Mutating an antibody Fv against a lipoyl-binding domain

The binder covered a largely acidic surface of strands and loops on a lipoyl-binding domain-containing protein from Solirubrobacterales. All structures and outcomes described here were computed, and none was tested in the laboratory.

Target sequence: MSDRVEIVIQDPGNTEEVEIVGIEVKVGDTVAEGDALLEVATDKANMDMEAPSAGTVAEILVSEGDIVPVTQVLMVLES

Starting Fv: VH: QVQLVESGGGLVKPGGSLRLSCVSSGFNFERQRMSWVRQAPGGGLEWVANISPRSTRVYYVDSVKGRFTSSRDNTKNSLFLQLNSLRAEDTGIYYCTRGQSGFKNWGQGTLVTVSS VL: DVVLTQSPLSLPVILGQPASISCRSSQSLVFFNGENYLNWFQQRPGQSPRRLIYKASKRDSGVPERFSGSGSGTDFTLEISRVEAEDVGIYYCMQSLNQSPTFGQGTKVEIK

Predicted starting complex, target first:
Amino acid sequence: MSDRVEIVIQDPGNTEEVEIVGIEVKVGDTVAEGDALLEVATDKANMDMEAPSAGTVAEILVSEGDIVPVTQVLMVLES
Amino acid sequence: QVQLVESGGGLVKPGGSLRLSCVSSGFNFERQRMSWVRQAPGGGLEWVANISPRSTRVYYVDSVKGRFTSSRDNTKNSLFLQLNSLRAEDTGIYYCTRGQSGFKNWGQGTLVTVSS
Amino acid sequence: DVVLTQSPLSLPVILGQPASISCRSSQSLVFFNGENYLNWFQQRPGQSPRRLIYKASKRDSGVPERFSGSGSGTDFTLEISRVEAEDVGIYYCMQSLNQSPTFGQGTKVEIK
């Protein structure tokens, strides 16, 4: 049984929405801790969301150009 | 062990061109955002460019926009910086760096000298 | 542009004594999750820069415990609890708030 890890913005402060600027991986890709998964932006910051641990990309729940709530699960990794 | 090795520096006259390369090993290059950072003769550091893992987004410092172009070949673990229309203020040591949020690894640098 | 101002620019130190370097940002570096996007680098003579601290206070792997980072918002500090001879070099702060990072001017640390 594989462990599932949801990739979501943790503790967004007062930010309500983010833009998905780019997606760096595809479903089925293997990633290591620290690998770039996707780039997100607000009006004040632009940063990569990085893999918290090694795993395989199981699901991608957003598309490039989307504007989503900060509570949106962006991606799922399985180990 | 992570290694980044820059090459392609040299002496050129103003208006000239150079192509810098950085060959990497010891990490999954295709998964990493890569940057170029330069160091002026007085020691100051300036980020120059970064390029996303799949080359879909490239960012530049304003002073080099339109003159410098970064690219990468993920099959060769190689990062490139094309330097055109060089100016004296472009003189410095050019480093390739790994990552977006803190420049985790740096190469040893390659010297670019722009002088008449 | 985010401007980082380091103080002092030259720091003579005594072996075995503490040393401290300040970095002030023209704007807050606190964004998502309360993290401070401020980094510290060491450049020993003749070498390329090496990261010491990221996200204001997190020590990179292999960095001695005598190095610590602190601060938040606009004011940050790098401390060396007991200076050793190998700590000679230039120290830079850098903000990584977005895809256009900027550096402080550098602080040259040398033994008295």
């Amino acid at each position: 049984m594989s462990d599932r890890v949801e990739i979501v913005i943790q503790d967004p402060g007062n930010t309500e929405e983010v833009e998905i600027v780019g997606i760096e991986v595809k479903v089925g890709d293997t990633v290591a801790e620290g690998d770039a998964l996707l780039e997100v932006a607000t009006d004040k910051a632009n940063m990569d969301m990085e893999a918290p641990s090694a795993g395989t990309v199981a699901e991608i729940l957003v598309s490039e150009g989307d504007i989503v709530p900060v509570t949106q699960v962006l991606m799922v990794l399985e180990s | 062990q992570v290694q980044l090795v820059e090459s392609g520096g040299g002496l050129v006259k103003p208006g000239g061109s150079l192509r810098l390369s950085c060959v990497s090993s010891g990490f999954n290059f295709e998964r990493q955002r890569m940057s170029w950072v330069r160091q002026a003769p007085g020691g100051g550091l300036e980020w120059v460019a970064n390029i996303s893992p799949r080359s879909t987004r490239v960012y530049y410092v304003d002073s080099v926009k339109g003159r410098f172009t970064s690219s990468r070949d993920n099959t060769k673990n190689s990062l490139f910086l094309q330097l055109n229309s060089l100016r004296a203020e472009d003189t410095g040591i050019y480093y390739c760096t790994r990552g977006q949020s803190g420049f985790k690894n740096w190469g040893q640098g390659t010297l670019v000298t722009v002088s008449s | 542009d985010v401007v980082l101002t380091q103080s002092p620019l030259s720091l003579p130190v005594i072996l075995g004594q503490p040393a401290s370097i300040s970095c002030r940002s023209s704007q807050s570096l606190v964004f998502f999750n309360g993290e401070n996007y401020l980094n510290w680098f060491q450049q020993r003579p003749g070498q390329s820069p090496r990261r010491l601290i990221y996200k204001a206070s997190k020590r990179d792997s292999g960095v001695p415990e005598r190095f610590s980072g602190s601060g938040s918002g606009t004011d940050f500090t790098l401390e060396i609890s007991r200076v050793e001879a190998e700590d000679v070099g230039i120290y830079y702060c850098m903000q990584s708030l977005n895809q256009s990072p900027t550096f402080g001017q550098g602080t040259k640390v040398e033994i008295k």

Binder residues are labelled HC (heavy chain) or LC (light chain) and numbered sequentially along each chain; unlabelled residues belong to the target. Each round mutated the best design so far, called the template, and was compared with it.

Round 1 combined HC Arg31→Ser, LC Phe32→Tyr and LC Asn98→Ser. HC Arg31 had formed a salt bridge with Asp29 and contacted Thr30 and Asp35, LC Phe32 had rested on Thr15, Val18 and Thr42, and LC Asn98 had grazed Asn46. The variant ranked far worse and could not be placed reliably on the target. Losing a positive charge beside the aspartates was one plausible cause.

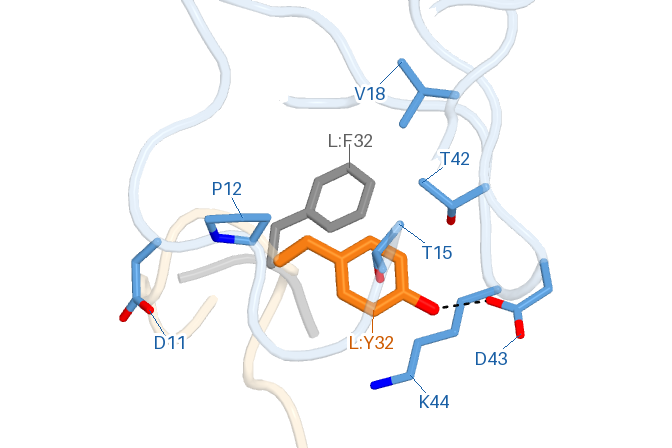
LC Phe32→Tyr near Thr15, Val18 and Thr42, with the old side chain gray, the new one orange and target residues blue. In every panel, a dashed line is a polar contact in that particular model; only those that persist from model to model count as bonds in the text.

Round 2 introduced HC Pro53→Tyr, HC Arg57→Asn and HC Gln100→Lys. The proline had lain against Glu24, the arginine had paired with Glu24 and Glu39, and the glutamine had contacted Asn46, Met47 and Asp48. The set was predicted to be severely damaging, leaving no dependable complex. Asparagine, short and neutral, was unlikely to replace the arginine's salt bridges.

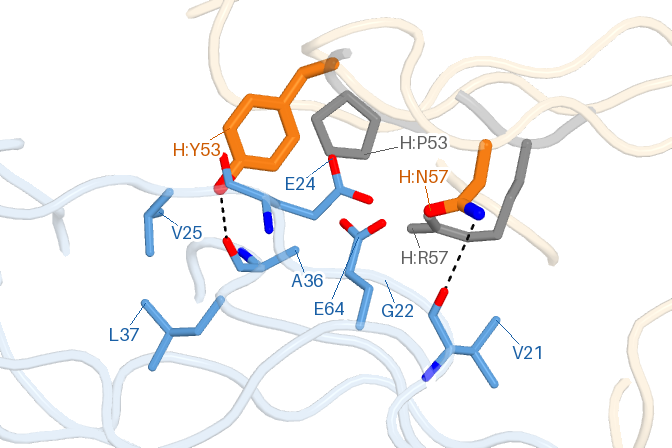
HC Arg57→Asn and HC Pro53→Tyr near Val21, Gly22 and Glu24.

In round 3, HC Asn28→Thr, at a site without lasting contact, accompanied HC Arg31→Val and HC Tyr59→Phe, whose original side chains engaged Asp29 and Glu39, respectively. The modelled interface deteriorated sharply, and its geometry became uncertain. Removing either the charge or the hydrogen-bonding hydroxyl could have been responsible.

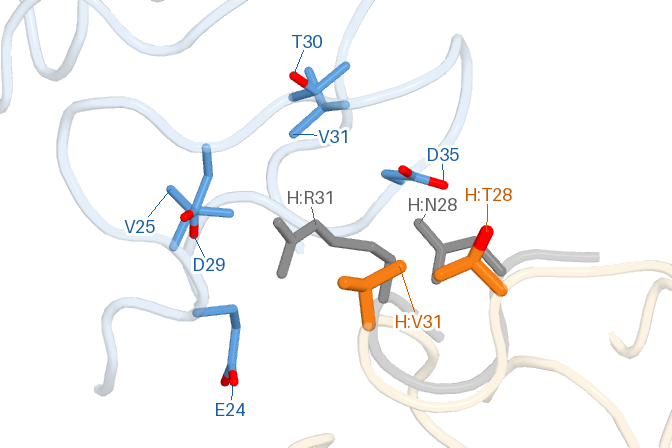
HC Arg31→Val and HC Asn28→Thr near Asp29 and Asp35, overlaid on the template's pose.

Round 4 paired HC Arg57→Pro with LC Tyr37→Arg. Besides its salt bridges, the arginine had packed against Val21 and Gly22, while the tyrosine had touched Met47. This design ranked far worse, with no credible placement. Proline offered no charge and may have distorted the loop.

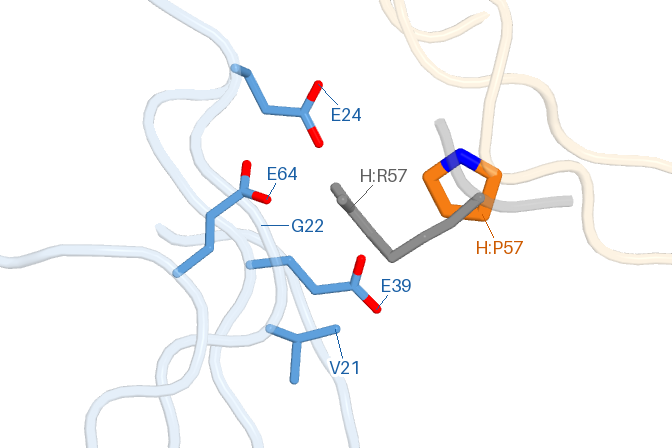
HC Arg57→Pro near Val21, Glu24 and Glu39.

Round 5 tested HC Arg57→Tyr, LC Phe32→Thr and LC Leu97→Phe. The original residues had met, in order, Glu24 and Glu39, the patch around Val18, and the fringe of Lys44 to Asn46. The predicted damage was large, and no trustworthy arrangement emerged. Bulk at HC position 57 may not have substituted for charge, although the shrunken LC side chain at position 32 was also suspect.

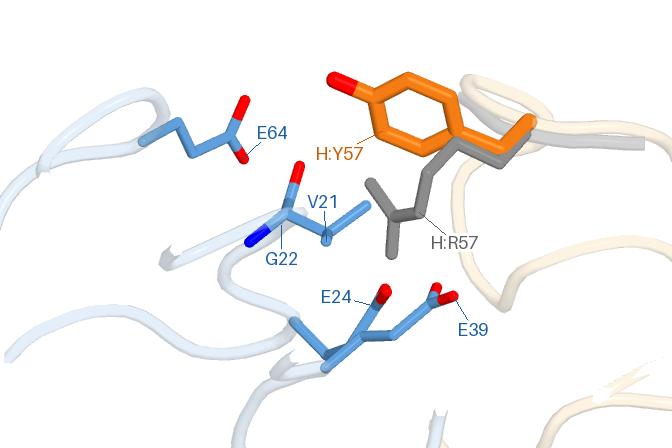
HC Arg57→Tyr near Glu24 and Glu39, overlaid on the template's pose.

Round 6 comprised HC Ser55→Gly, LC Asn33→Asp and LC Glu35→Asp. Only the asparagine had reached the target, brushing Gln10 and Asp11. The variant ranked better and became the template. The new residues made almost no contact, but HC Arg54 gained hydrogen bonds to Ile23 and Glu24 and a salt bridge with Glu64, and moved away from the like-charged Lys26. A flexible glycine next door may have allowed this shift, though no mutation was tested alone.

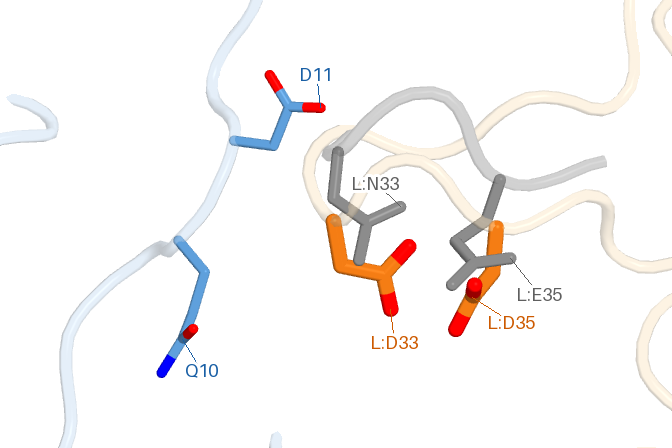
LC Asn33→Asp and LC Glu35→Asp near Gln10 and Asp11.

Round 7 brought together HC Arg54→Lys, LC Tyr37→Ser and LC Leu97→Ile. The arginine had bridged Glu24 and Glu64, the tyrosine had lain on Met47, and the leucine on Ala45. The modelled interface deteriorated. Lysine kept the bond to the Ile23 backbone but neither salt bridge, serine lost Met47, and isoleucine only skimmed it. Thinner packing around Ala45 and Met47 may have contributed.

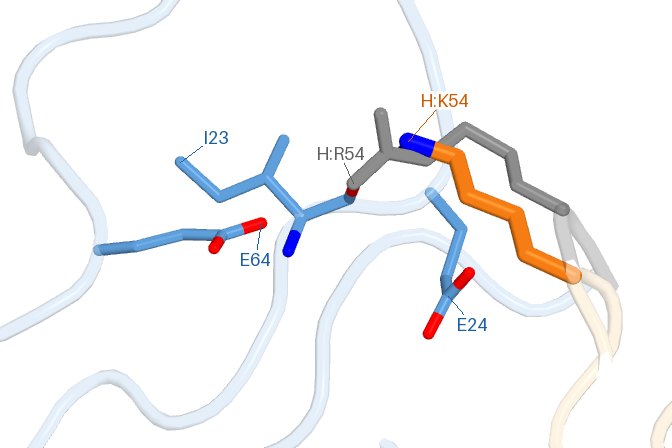
HC Arg54→Lys near Ile23, Glu24 and Glu64.

In round 8, HC Arg54→Leu and LC Tyr37→Phe revisited the contacts with Glu24, Glu64 and Met47, alongside LC Gly34→Glu at the edge of Asp11. The combination was predicted to be tolerated, and the template stayed. Leucine merely packed against Glu24, phenylalanine preserved the Met47 contact, and the glutamate sat near the like-charged Asp11. The salt bridges of HC Arg54 thus appeared dispensable, which pointed to the LC mutations in round 7.

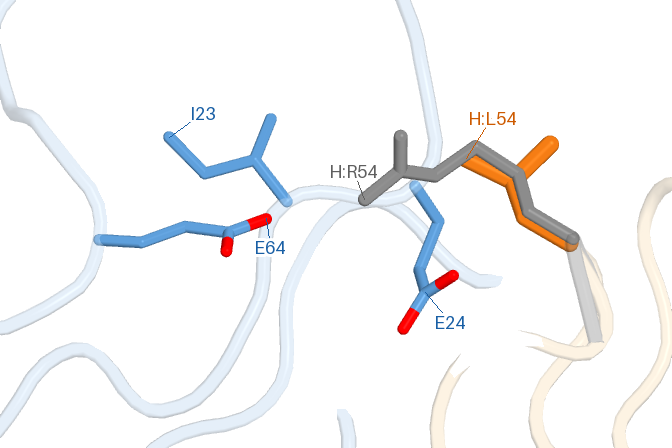
HC Arg54→Leu near Ile23, Glu24 and Glu64.

Round 9 applied LC Asp33→Glu and LC Tyr37→Trp, at residues that had grazed Asp11 and packed against Met47, respectively. The ranking hardly moved, so neither was kept. The glutamate touched Gly13 and took over a backbone hydrogen bond to Asp11 from LC Phe32. Tryptophan still covered Met47, suggesting that various aromatic rings could serve there.

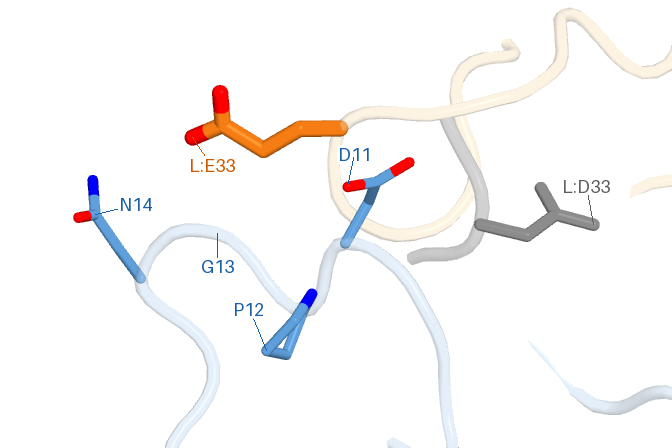
LC Asp33→Glu near Asp11 and Gly13, with the template overlaid on the new pose.

Round 10 combined HC Arg54→Pro, HC Arg57→Ser and LC Phe32→Tyr. Between them the arginines had paired with Glu24, Glu64 and Glu39, and the phenylalanine had nestled against Ile9, Pro12, Val40 and Thr42. The design ranked far worse, without a reliable docking geometry. Given round 8, the charge lost at HC position 57 or strain from the proline seemed the likelier explanation.

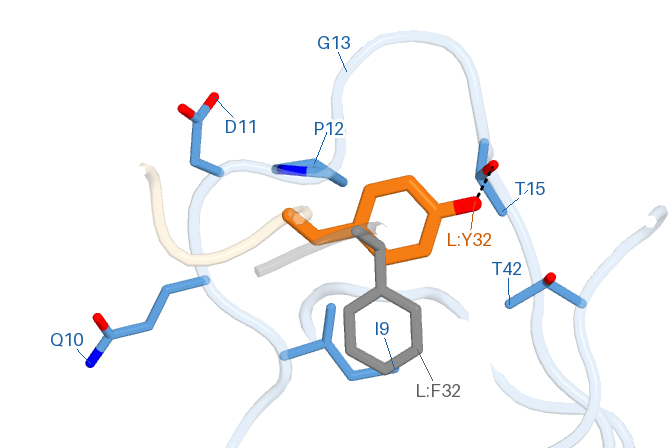
LC Phe32→Tyr near Ile9, Pro12 and Thr42.

Round 11 consisted of LC Phe31→Tyr, LC Phe32→Tyr and LC Asp33→Tyr. These residues had touched Ala45 and Met47, the patch around Ile9, and, faintly, Asp11. The mutations were predicted to be damaging. LC Tyr31 hydrogen-bonded to Thr42, LC Tyr32 shifted toward Thr15 and Met47, and LC Tyr33 bonded to the Gln10 backbone. Meanwhile LC Leu97 lost Ala45 and LC Gln99 lost a backbone bond to Asn46, so the new contacts may have come at their neighbours' expense.

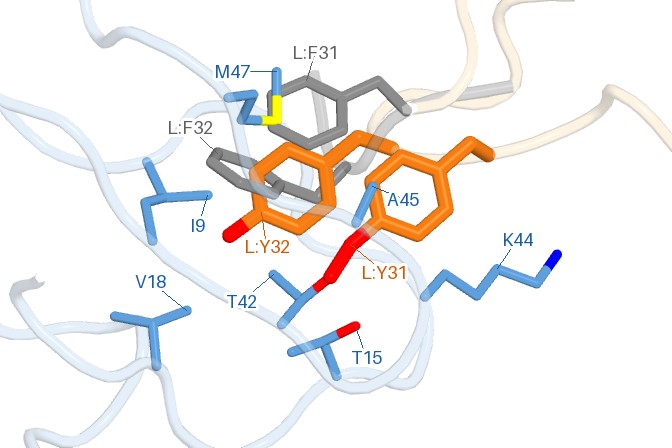
LC Phe32→Tyr and LC Phe31→Tyr near Ile9, Thr42, Ala45 and Met47.

In round 12 the mutations were HC Gln32→Met, HC Pro53→Leu and LC Phe32→Arg. The glutamine had hydrogen-bonded to Asp35, the proline had touched Glu24, and the phenylalanine had occupied its mostly nonpolar patch. The modelled interface deteriorated greatly, leaving the binder's position unresolved. Methionine could not have made the same hydrogen bond, and arginine probably suited the patch poorly.

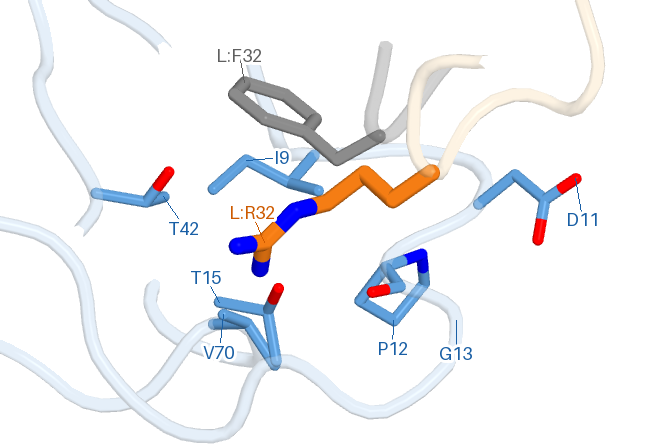
LC Phe32→Arg near Ile9, Pro12 and Thr42, overlaid on the template's pose.

Round 13 paired HC Tyr59→Phe with LC Leu97→Ile, replacing a hydrogen-bond donor to Glu39 and a side chain resting on Ala45. The variant ranked far worse and yielded no convincing complex. Because the same isoleucine had left the complex intact in round 7, the missing hydroxyl was the stronger suspect.

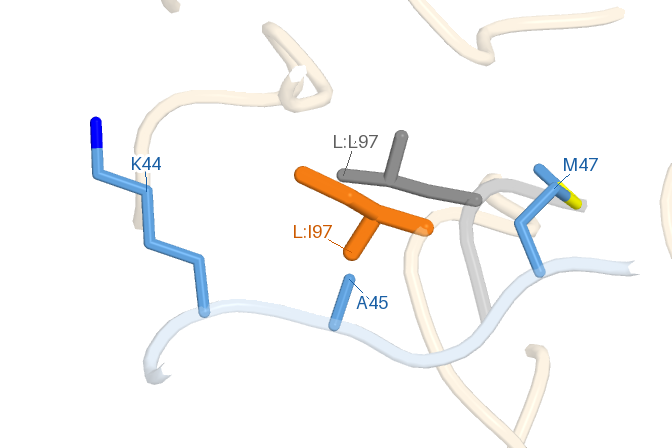
LC Leu97→Ile near Lys44, Ala45 and Met47.

Round 14 tested HC Arg57→Ser, HC Tyr59→Met and LC Asp33→Thr. Both HC residues had held Glu39, whereas the aspartate had only brushed Asp11. Severe damage was predicted, with no well-defined orientation. Stripping these polar partners from Glu39 was the probable cause.

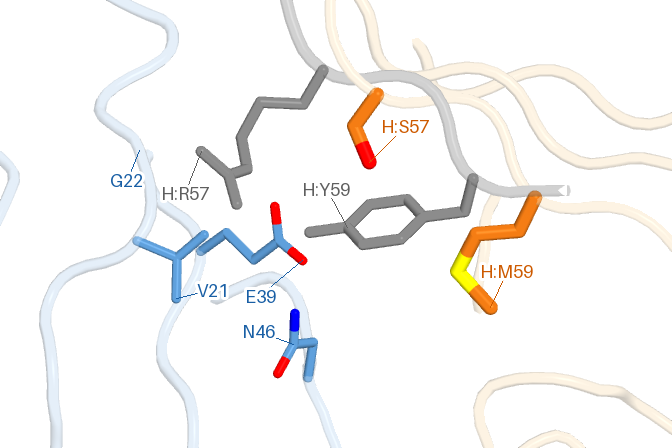
HC Arg57→Ser and HC Tyr59→Met near Val21 and Glu39.

Round 15 introduced HC Arg33→Lys and HC Gly99→Asn. The arginine had formed salt bridges with Glu39 and Asp48, and the glycine had made no stable contact. The modelled interface improved greatly, and this design became the template. Lysine retained only Asp48, and asparagine lightly touched Glu50. HC Gln100 moved from Met47 and Asp48 to Gly34, while the HC Ser101 backbone gained a hydrogen bond to Glu50. Replacing the glycine may have settled the third HC binding loop into a more favorable shape.

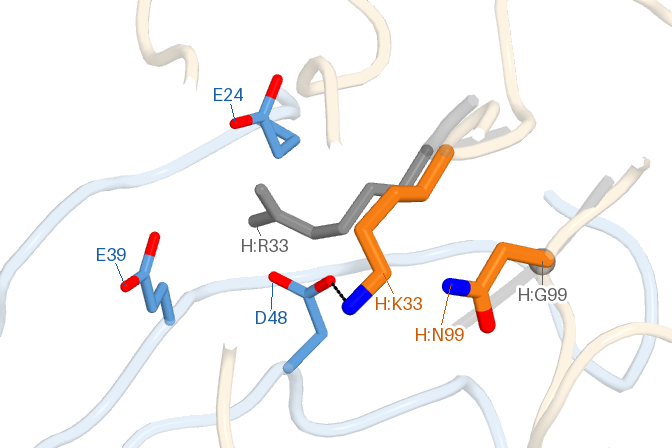
HC Arg33→Lys and HC Gly99→Asn, with Glu24, Glu39 and Asp48.

Round 16 combined the reversion HC Lys33→Arg with LC Ser96→Asn and LC Asn98→Ser. The lysine had paired with Asp48, and the LC residues had skimmed Met47 or Asn46. The set was predicted to be advantageous and was carried forward. Arginine again spanned Glu39 and Asp48, while the LC contacts stayed marginal. Hydrogen bonds also appeared from HC Asn28 to Asp35, HC Arg31 to Ala36 and HC Gln32 to Gly34. Since the lysine was not needed, HC Asn99 probably accounted for the previous gain.

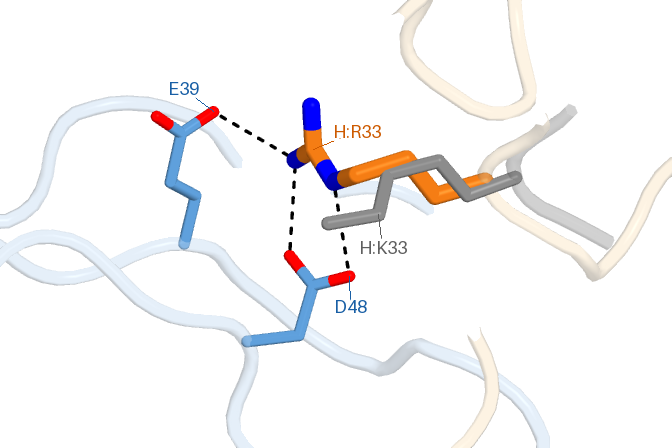
HC Lys33→Arg near Glu39 and Asp48.

Round 17 comprised HC Ser52→Gly, HC Arg54→Phe and LC Asn96→Asp. The serine had grazed Glu24, the arginine had bonded to Ile23, Glu24 and Glu64, and the asparagine had brushed Asn46. The design ranked far worse. Phenylalanine only packed against Glu24, glycine lost contact, aspartate skimmed Met47, and the new bonds from HC Asn28 and HC Gln32 disappeared. As leucine had been tolerated at HC position 54, the lost salt bridges did not readily explain so large a drop.

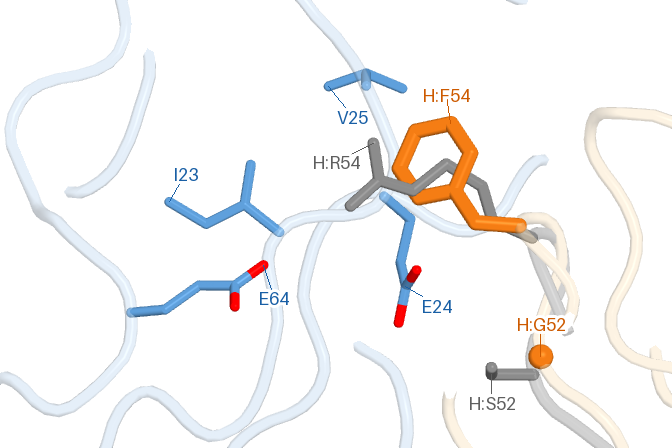
HC Arg54→Phe and HC Ser52→Gly near Ile23, Glu24 and Glu64.

Round 18 applied HC Arg31→His, HC Tyr59→Arg and HC Ser101→Asn. The arginine had contacted Asp29, Thr30, Asp35 and Ala36, the tyrosine Glu39, and the serine Glu50. The modelled interface deteriorated. The new arginine formed a salt bridge with Glu39 and asparagine kept the bonds to Glu50, but histidine held only Asp35 and Ala36. Loss of the Asp29 salt bridge was a plausible reason.

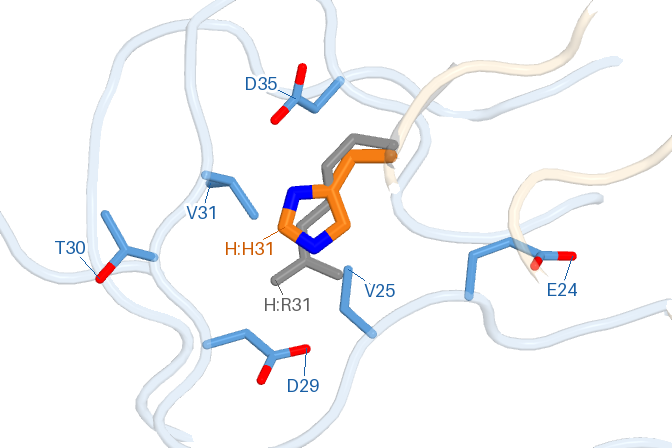
HC Arg31→His near Asp29, Thr30 and Asp35.

The round 16 design was the best overall, ranking far better than the start with a confidently predicted interface. It carried HC Ser55→Gly and Gly99→Asn, together with LC Asn33→Asp, Glu35→Asp, Ser96→Asn and Asn98→Ser.

Final Fv: VH: QVQLVESGGGLVKPGGSLRLSCVSSGFNFERQRMSWVRQAPGGGLEWVANISPRGTRVYYVDSVKGRFTSSRDNTKNSLFLQLNSLRAEDTGIYYCTRNQSGFKNWGQGTLVTVSS VL: DVVLTQSPLSLPVILGQPASISCRSSQSLVFFDGDNYLNWFQQRPGQSPRRLIYKASKRDSGVPERFSGSGSGTDFTLEISRVEAEDVGIYYCMQNLSQSPTFGQGTKVEIK

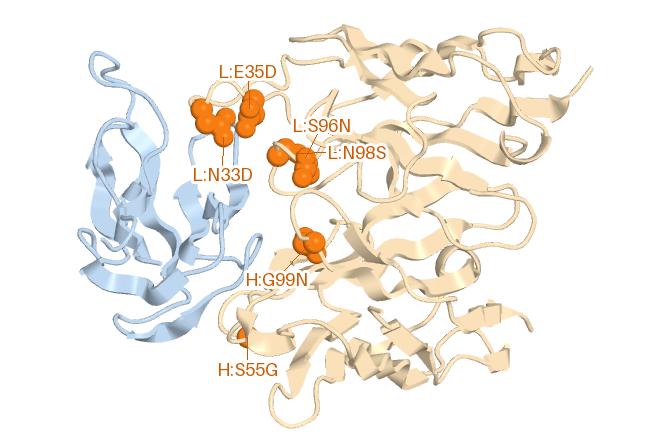
The final complex, with the target pale blue, the binder pale orange and side chains that differ from the start as orange spheres.

Although mutations were always tested in groups, the predictions favored long, positive side chains facing the target's carboxylates: HC Arg31 at Asp29, HC Arg33 at Glu39 and Asp48, and HC Arg57 at Glu24 and Glu39. They also favored hydrogen-bond donors, namely HC Tyr59 for Glu39, HC Asn28 and HC Gln32 for Asp35, and HC Ser101 for Glu50, with asparagine rather than glycine at HC position 99. The less polar side suited LC Phe31 and LC Leu97 near Ala45, LC Phe32 near Val18 and Thr42, and an aromatic ring at LC position 37 over Met47. HC position 54 was more permissive, accepting leucine. The changes to avoid, as predicted, were replacing HC Arg31, HC Arg57, HC Pro53 or LC Phe32, and leaving Glu39 with a nonpolar partner at HC position 59.